Minibinder design against a bacterial four helix bundle protein

The target is a four helix bundle protein from bacteria.

Target sequence: MSQGSKGTGEQGHKARGYEGTAIYQLAKRLAVEIHRMTLEELPKFEMYEEGNQIRRSSKSVVANFVEGYGMKRYKGDLVRYLTYSLSSCDETKAHLEMLHETGSLAPQRFDYFYNQYRKLGAMLYNYREAAAQGRV

Starting binder sequence: QDKKLSKKQFLALFYLLLTTPVKEDEDEEGPTDFEVVSSLIDALMAVKNGKGTVSEFAALAEDIAKNGKPNMKALARKVLAIIAQ

Predicted structure:
């Protein structure tokens, strides 16, 4: 009943609330770009080192946001998951710093990703602040 | 001397902008919903950080209310209403 119904073949790919948010759109794009970057732009050994870690943390930003958004009528749960998403965002920036400082990631690519994750973090922070005040 | 937004106005504006539905990958006529919403978020963050003015933010919203697509015009009008509170 819940899942496994025959809905997968339908043209039902419309935005569920989270898919339509600016946060989700940016977080998902960045996670995909990080994934591609670790495969195409880093030394091969990084695939299984920082590459593995940053793929995990960047995807965790998305997963935690989606989880919190699904619980948004429960203010405490939303705030908690937005905090986890922010933490994953900070972890992703830390991995970018390591890739930059070890020379594995080109400076211009570091600047791009770091600034994008800074923006994403600001969006998550401000959403969490708005959610914590409960002014909907 | 610029107008200031109250904490309540900032929270309402961020909530509005960060929860507004944006459609993925529309036709190529002008800016996408994501681009419009992102520009409003950037302008609002600039106001919050002291790097932009409420007048500049309001002017962006006014331009969108005049020239944007129907759903983005509606969003911009809500933004302007909150600024006016």
């Amino acid at each position: 009943m819940s899942q496994g119904s025959k809905g997968t073949g339908e043209q039902g790919h419309k935005a569920r609330g989270y898919e339509g948010t600016a946060i989700y759109q940016l977080a998902k794009r960045l996670a995909v770009e990080i994934h591609r970057m670790t495969l195409e732009e880093l030394p091969k050994f990084e695939m299984y080192e920082e590459g593995n870690q940053i793929r995990r943390s960047s995807k965790s930003v998305v997963a935690n946001f989606v989880e919190g958004y699904g619980m948004k009528r429960y203010k405490g749960d939303l705030v908690r998951y937005l905090t986890y998403s922010l933490s994953s965002c900070d972890e992703t920036k830390a991995h970018l710093e390591m890739l930059h400082e070890t020379g594995s990631l080109a400076p211009q690519r570091f600047d791009y990703f770091y600034n994008q994750y800074r923006k994403l973090g600001a969006m998550l922070y401000n959403y969490r602040e708005a959610a914590a005040q409960g002014r909907v | 001397q610029d107008k200031k937004l109250s904490k309540k106005q900032f929270l309402a504006l961020f909530y509005l902008l960060l929860t507004t539905p944006v459609k993925e990958d529309e036709d190529e006529e002008g800016p996408t919903d994501f681009e419009v919403v992102s520009s409003l978020i950037d302008a609002l963050m600039a106001v919050k950080n002291g790097k932009g003015t409420v007048s500049e933010f309001a002017a962006l919203a006014e331009d969108i209310a005049k020239n944007g697509k129907p759903n983005m015009k509606a969003l911009a009008r809500k933004v302007l209403a909150i600024i006016a509170q």

All structures and outcomes here are computed predictions, and none has been tested by experiment.

Design 1. Phenylalanine in place of Leu11 in the binder's first helix, with tyrosine in place of Phe34 in its second, is expected to leave affinity about the same. Phe11 lies against the target's Glu129, Ala130 and Gln133 just as leucine does, which suggests room for a larger hydrophobic side chain. Tyr34 keeps contact with the target's Ala22 and Gln25 but loses Leu26. The starting design remains the running best.

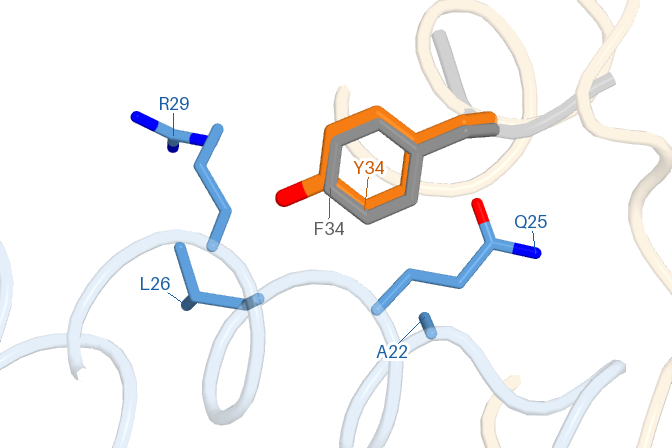
Tyrosine in place of binder Phe34, with the old side chain in gray, the new one in orange and target residues Ala22, Gln25, Leu26 and Arg29 in blue. Only one of the repeated predictions is pictured each time, with dashes for its possible hydrogen bonds; the text goes by what most predictions agree on, which may be fewer bonds.

Design 2. Asparagine in place of Lys48, in the binder's second helix, is expected to reduce affinity. Lysine makes a hydrogen bond to the target's Asn126, whereas asparagine only grazes that residue. The amide can form hydrogen bonds too, but is probably too short to reach well from here. Lys48 stays.

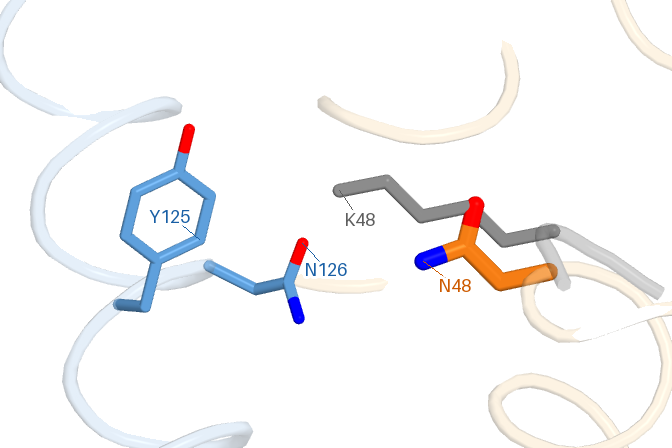
Asparagine in place of binder Lys48, with the target's Tyr125 and Asn126.

Design 3. With glutamine in place of Lys7 in the binder's first helix and tryptophan in place of Ser38 in its second, predicted affinity falls sharply. In the running best, Lys7 brushes the target's Gln133 and Ser38 hydrogen-bonds to the target's Lys119. The mutant cannot be placed reliably on the target, so its contacts are unknown. Trading a small hydroxyl for a bulky indole may be costly, but that effect cannot be separated from the change at position 7. Neither mutation is kept.

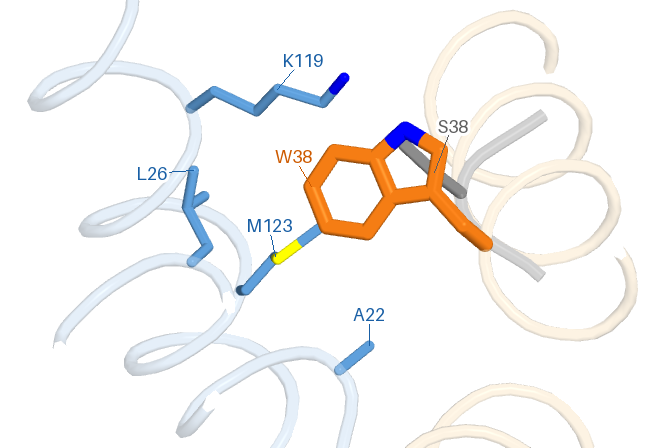
Tryptophan in place of binder Ser38, with the target's Ala22, Leu26, Lys119 and Met123.

Design 4. Threonine in place of Leu11 and leucine in place of Phe14, both in the binder's first helix, are expected to reduce affinity greatly. Leu11 normally covers the target's Glu129, Ala130 and Gln133, while the Phe14 ring rests on Asn126 of the same target helix. No dependable binding arrangement emerges for the mutant. Both replacements offer less nonpolar surface, so either or both could loosen the fit between the helices. The running best is unchanged.

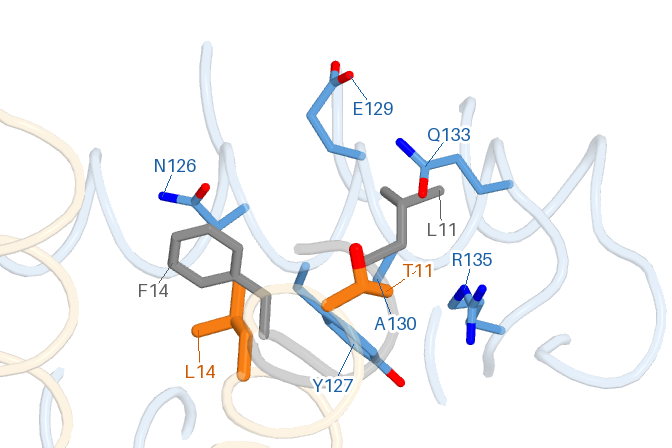
Threonine in place of binder Leu11 and leucine in place of Phe14, with target residues including Asn126, Glu129, Ala130 and Gln133.

Design 5. Tyrosine in place of Lys23, in the loop between the binder's first two helices, is expected to enhance affinity. Neither side chain holds a consistent contact with the target, so the contacts do not explain the gain. This design becomes the running best, carrying Tyr23 forward.

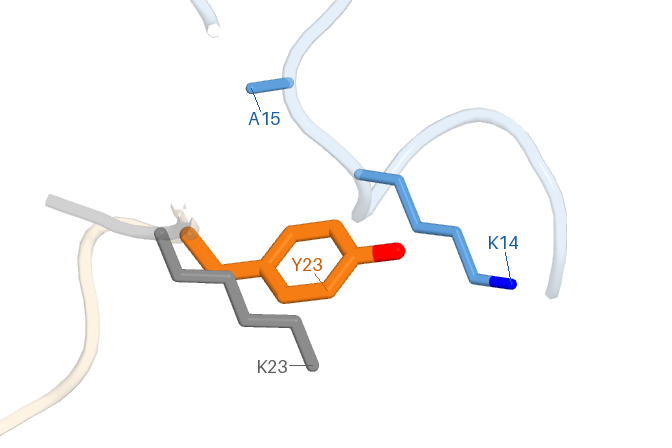
Tyrosine in place of binder Lys23, with the target's Lys14 and Ala15.

Design 6. Leucine in place of Phe10, in the binder's first helix, makes no appreciable difference to expected affinity. Although next to Leu11 in sequence, position 10 has no lasting contact with the target before or after, which may be why another hydrophobic residue serves about as well. The running best keeps Phe10.

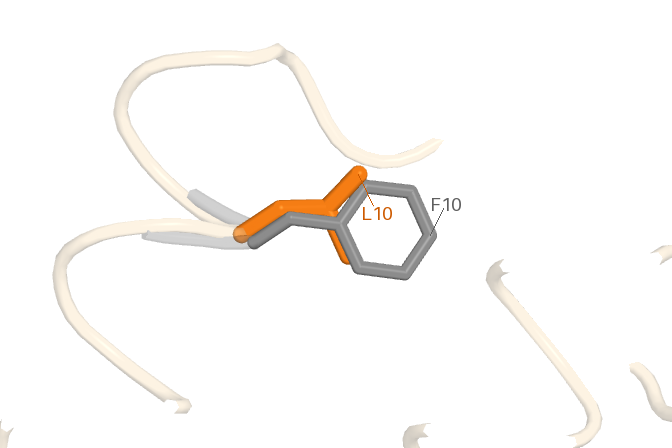
Leucine in place of binder Phe10, with no target residue near enough to be drawn.

Design 7. Methionine in place of Leu18 in the binder's first helix, together with valine in place of Phe34 in its second, is expected to reduce affinity severely. Leu18 sits among the target's Ile23, Met123, Asn126 and Tyr127, bridging two helices, and Phe34 covers the target's Ala22, Gln25 and Leu26. Where the mutant would sit is uncertain. Methionine is more flexible than leucine and valine much smaller than phenylalanine, so either could spoil the fit to this largely hydrophobic surface. Both are dropped.

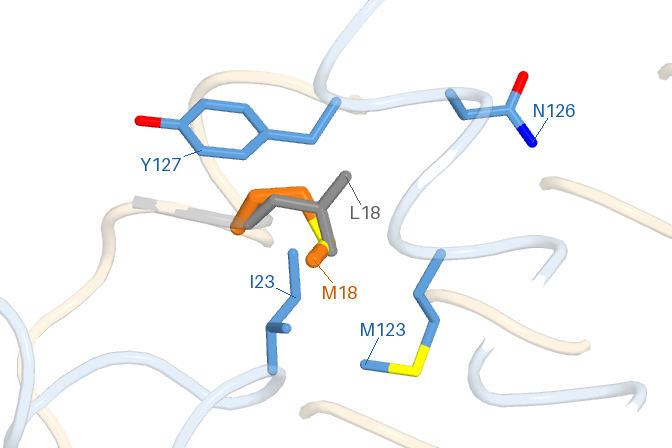
Methionine in place of binder Leu18, with the target's Ile23, Met123, Asn126 and Tyr127.

Design 8. The binder takes glycine in place of Leu11 and arginine in place of Tyr23, and its expected affinity drops. In the running best, Leu11 lies against the target's Glu129 and Gln133, whereas glycine only skims Ala130 and Gln133. Position 23 has no stable target contact in either design. Elsewhere, binder residues Tyr15, Leu18 and Val22 lose their packing against the target's Ala130, Asn126 and Gly20, respectively. Glycine removes a side chain and tends to destabilize helices, which could explain the wider loosening, but losing the favorable Tyr23 may also contribute. Neither mutation is carried forward.

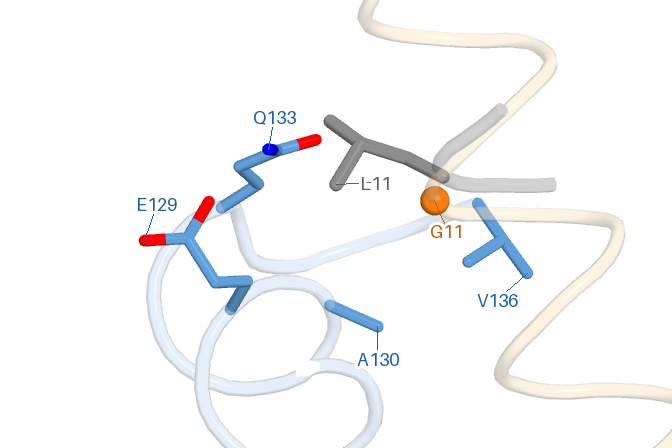
Glycine in place of binder Leu11, with the target's Glu129, Ala130, Gln133 and Val136.

Design 9. Tyrosine in place of Phe14 in the binder's first helix and serine in place of Asp42 in its second bring a large predicted loss of affinity. Beforehand, Phe14 meets the target's Asn126 and Asp42 forms a salt bridge with the target's Lys119; afterward, the complex is too uncertain for contacts to be assigned. Serine lacks the charge for that bridge, and the added hydroxyl at position 14 may be hard to accommodate. The share due to each is unknown, and the running best stands.

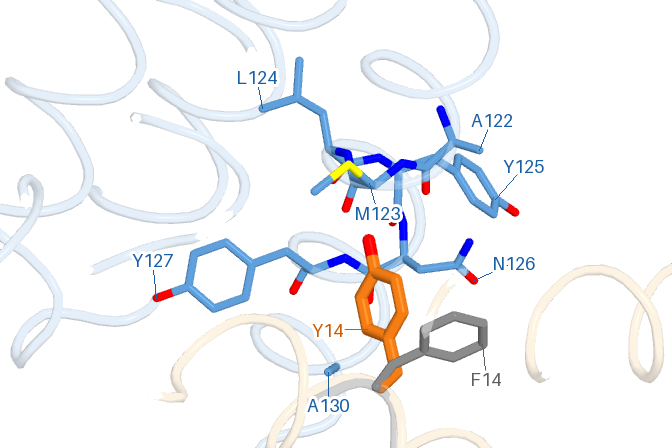
Tyrosine in place of binder Phe14, overlaid on the earlier design's pose, with target residues including Met123, Asn126 and Tyr127.

Design 10. Isoleucine in place of the binder's Leu11 is expected to leave affinity essentially unchanged. Leucine contacts the target's Glu129 and Gln133, while isoleucine shifts to Ala130, Gln133 and Arg135. As in design 1, the site appears to accept sizable hydrophobic side chains of different shapes. Leu11 is retained.

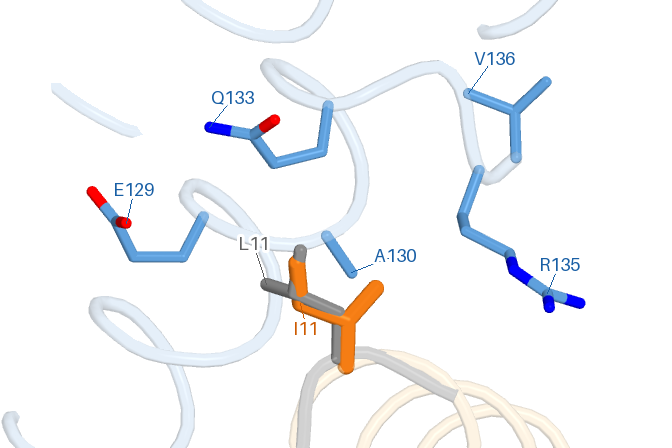
Isoleucine in place of binder Leu11, with the target's Glu129, Ala130, Gln133, Arg135 and Val136.

Design 11. Threonine in place of Phe14 in the binder's first helix, with serine in place of Val22 in the following loop, is expected to reduce affinity substantially. In the running best, Phe14 rests on the target's Asn126, and Val22 nestles against the target's Gly20 and Thr21, making a backbone-to-backbone hydrogen bond with Gly20. The mutant has no well-defined position on the target. Serine could still make a backbone bond, so lost nonpolar surface at one or both positions seems the likelier cause. Both mutations are discarded.

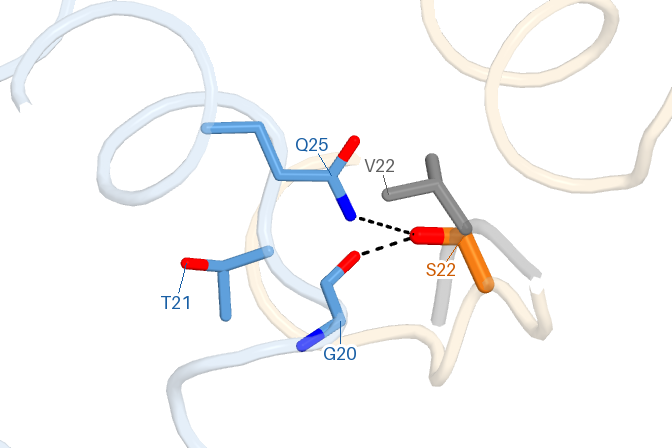
Serine in place of binder Val22, with the target's Gly20, Thr21 and Gln25.

Design 12. With lysine back in place of Tyr23 and proline in place of Ala74 in the binder's fourth helix, affinity is expected to decline. Unlike the tyrosine, Lys23 makes faint contact with the target's Gln25, and position 74 has no steady contact either way. Binder Val22 gains packing and a backbone hydrogen bond with the target's Gln25 but loses its packing against Gly20, and binder Tyr15 loses the target's Ala130. Undoing the gain of design 5 probably contributes, and proline may also disturb the helix. The running best keeps Tyr23 and Ala74.

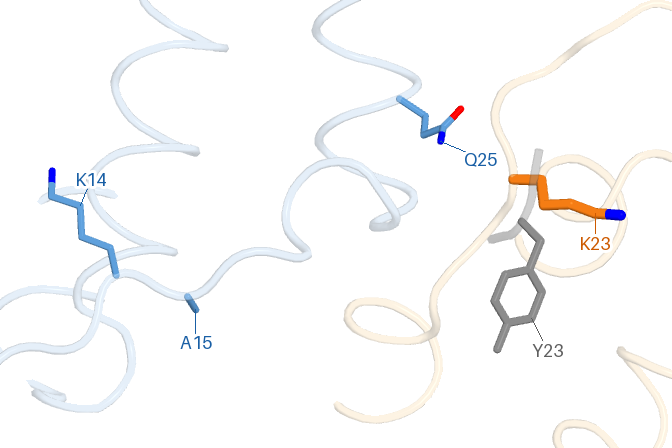
Lysine in place of binder Tyr23, with the target's Lys14, Ala15 and Gln25.

Design 13. Tyrosine in place of Ser38 and leucine in place of Met45, both in the binder's second helix, are expected to enhance affinity. Position 38 exchanges a hydrogen bond to the target's Lys119 for packing against Met123, while Leu45 meets the target's Ala122 as methionine does. Aromatic rings pair well with methionine side chains, and the less flexible leucine may sit more firmly on the alanine, but neither mutation can be credited alone. Both enter the new running best.

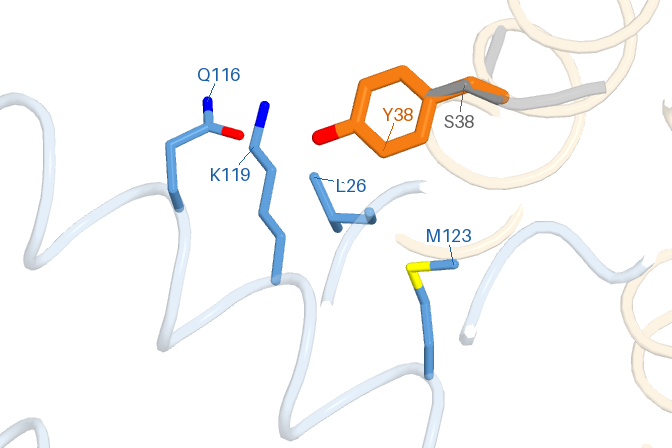
Tyrosine in place of binder Ser38, with the target's Leu26, Gln116, Lys119 and Met123.

Design 14. Lysine in place of both Leu11 and Leu45 of the binder is expected to reduce affinity sharply. Leu11 lies along the target's Glu129 and Gln133 and Leu45 against its Ala122, but the mutant yields no trustworthy model of the complex. Partly burying a charge at either site is probably costly, and the nearby Glu129 does not appear to compensate. Both leucines stay.

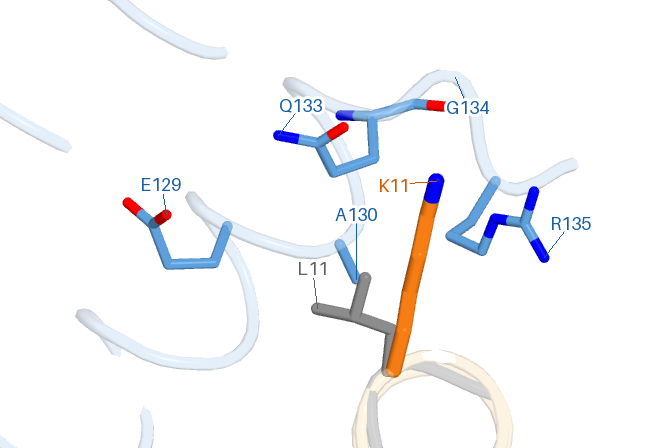
Lysine in place of binder Leu11, overlaid on the earlier design's pose, with the target's Glu129, Ala130, Gln133, Gly134 and Arg135.

Design 15. With leucine in place of Val22 in the binder's loop and serine back in place of Tyr38, affinity is expected to rise. Leu22 preserves the backbone hydrogen bond and packing with the target's Gly20, and trades contact with Thr21 for Ala22 and Gln25. Ser38 gives up the target's Met123 and regains the hydrogen bond to Lys119, while binder Leu18 loses contact with the target's Asn126. The longer leucine may help by reaching onto the target helix, though the restored hydrogen bond could matter as well. This design becomes the running best.

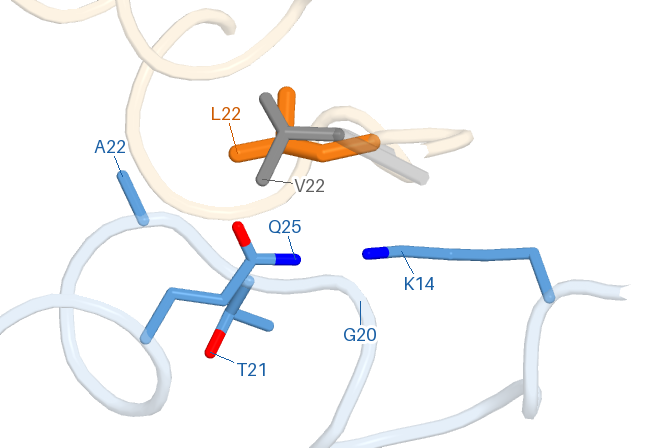
Leucine in place of binder Val22, with the target's Lys14, Gly20, Thr21, Ala22 and Gln25.

Design 16. Glutamine in place of the binder's Phe14 is expected to reduce affinity greatly. The phenyl ring lies against the target's Asn126, and without it the binder cannot be positioned with confidence. Glutamine might seem a natural partner for asparagine, but this single mutation suggests that the site needs a broad nonpolar side chain. That fits the losses in designs 4 and 11, while design 9 leaves even tyrosine in doubt. Phe14 is kept.

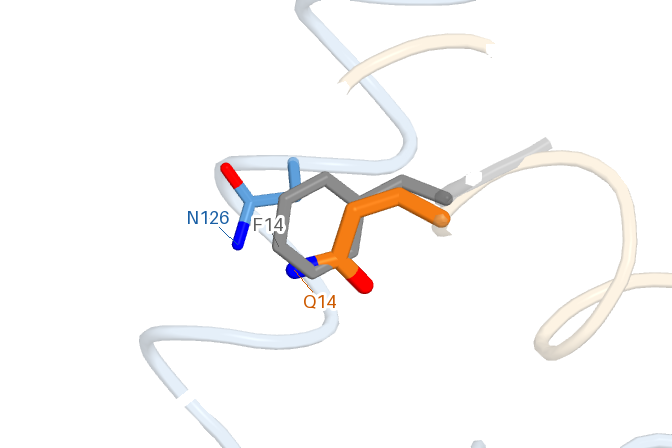
Glutamine in place of binder Phe14, with the target's Asn126.

Design 17. Isoleucine in place of Leu18 in the binder's first helix and tryptophan in place of Tyr23 in its loop lower the expected affinity. Ile18 keeps leucine's contacts with the target's Ile23, Met123 and Tyr127 and adds a backbone-to-backbone hydrogen bond with Ala22. In the running best, Tyr23 now rests against the target's Lys14, and tryptophan does the same. These contacts do not account for the loss, though isoleucine's branching near the backbone may suit the helix less well. Neither mutation is adopted.

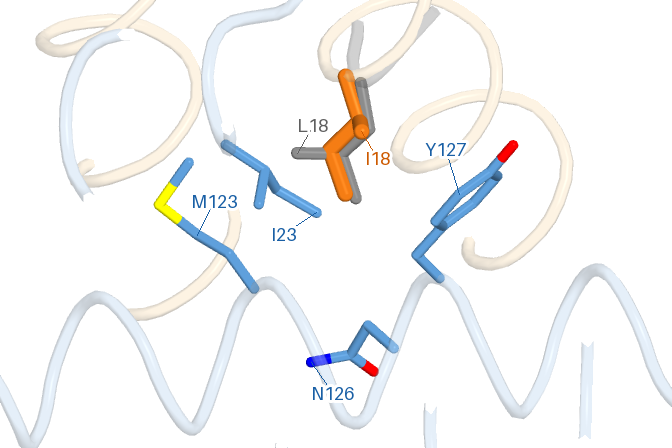
Isoleucine in place of binder Leu18, with the target's Ile23, Met123, Asn126 and Tyr127.

The best design overall is design 15, with leucine in place of Val22, tyrosine in place of Lys23 and leucine in place of Met45. Its interface is modelled with confidence, and its expected affinity is far higher than that of the starting binder.

Final binder sequence: QDKKLSKKQFLALFYLLLTTPLYEDEDEEGPTDFEVVSSLIDALLAVKNGKGTVSEFAALAEDIAKNGKPNMKALARKVLAIIAQ

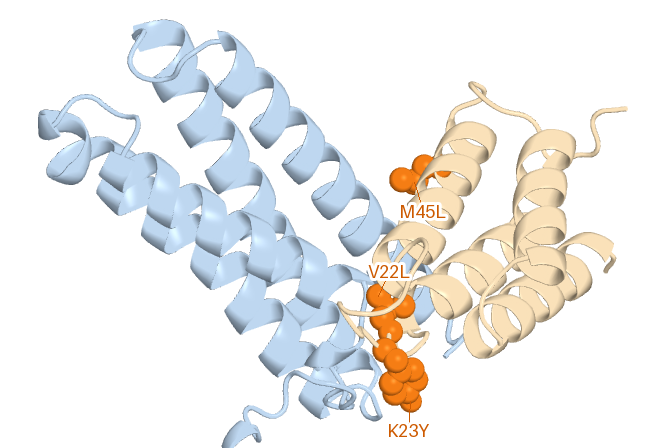
The whole final complex, with the target in pale blue, the binder in pale orange and the side chains that differ from the start as orange spheres.

Against this target, the predictions favor a largely hydrophobic face on the binder's first helix. Phe14, against the target's Asn126, has the clearest support, since every design that replaces it fares far worse. Position 11 accepts leucine, isoleucine or phenylalanine near the target's Ala130 and Gln133. Leu18 fits among the target's Ile23, Met123 and Tyr127, with binder Tyr15 and Thr19 also meeting Tyr127, although Leu18 is only ever replaced alongside another mutation. In the binder's loop, the favored pair is Leu22, its backbone bonded to the target's Gly20, and Tyr23, beside the target's Lys14.

On the binder's second helix, the predictions favor an aromatic ring at position 34 over the target's Ala22 and Gln25, and aliphatic side chains at 41 and 45 against the target's Met123 and Ala122. Polar residues complete the interface: Ser38 and Asp42 pair with the target's Lys119, and the long Lys48 reaches the target's Asn126 and Glu129. Tyrosine also appears acceptable at 38. The predictions argue against glutamine at 14 and the shorter asparagine at 48. On the less direct evidence of paired mutations, they also disfavor small or charged residues at the hydrophobic contacts, loss of the charge at 42, tryptophan at 38 and proline within the fourth helix.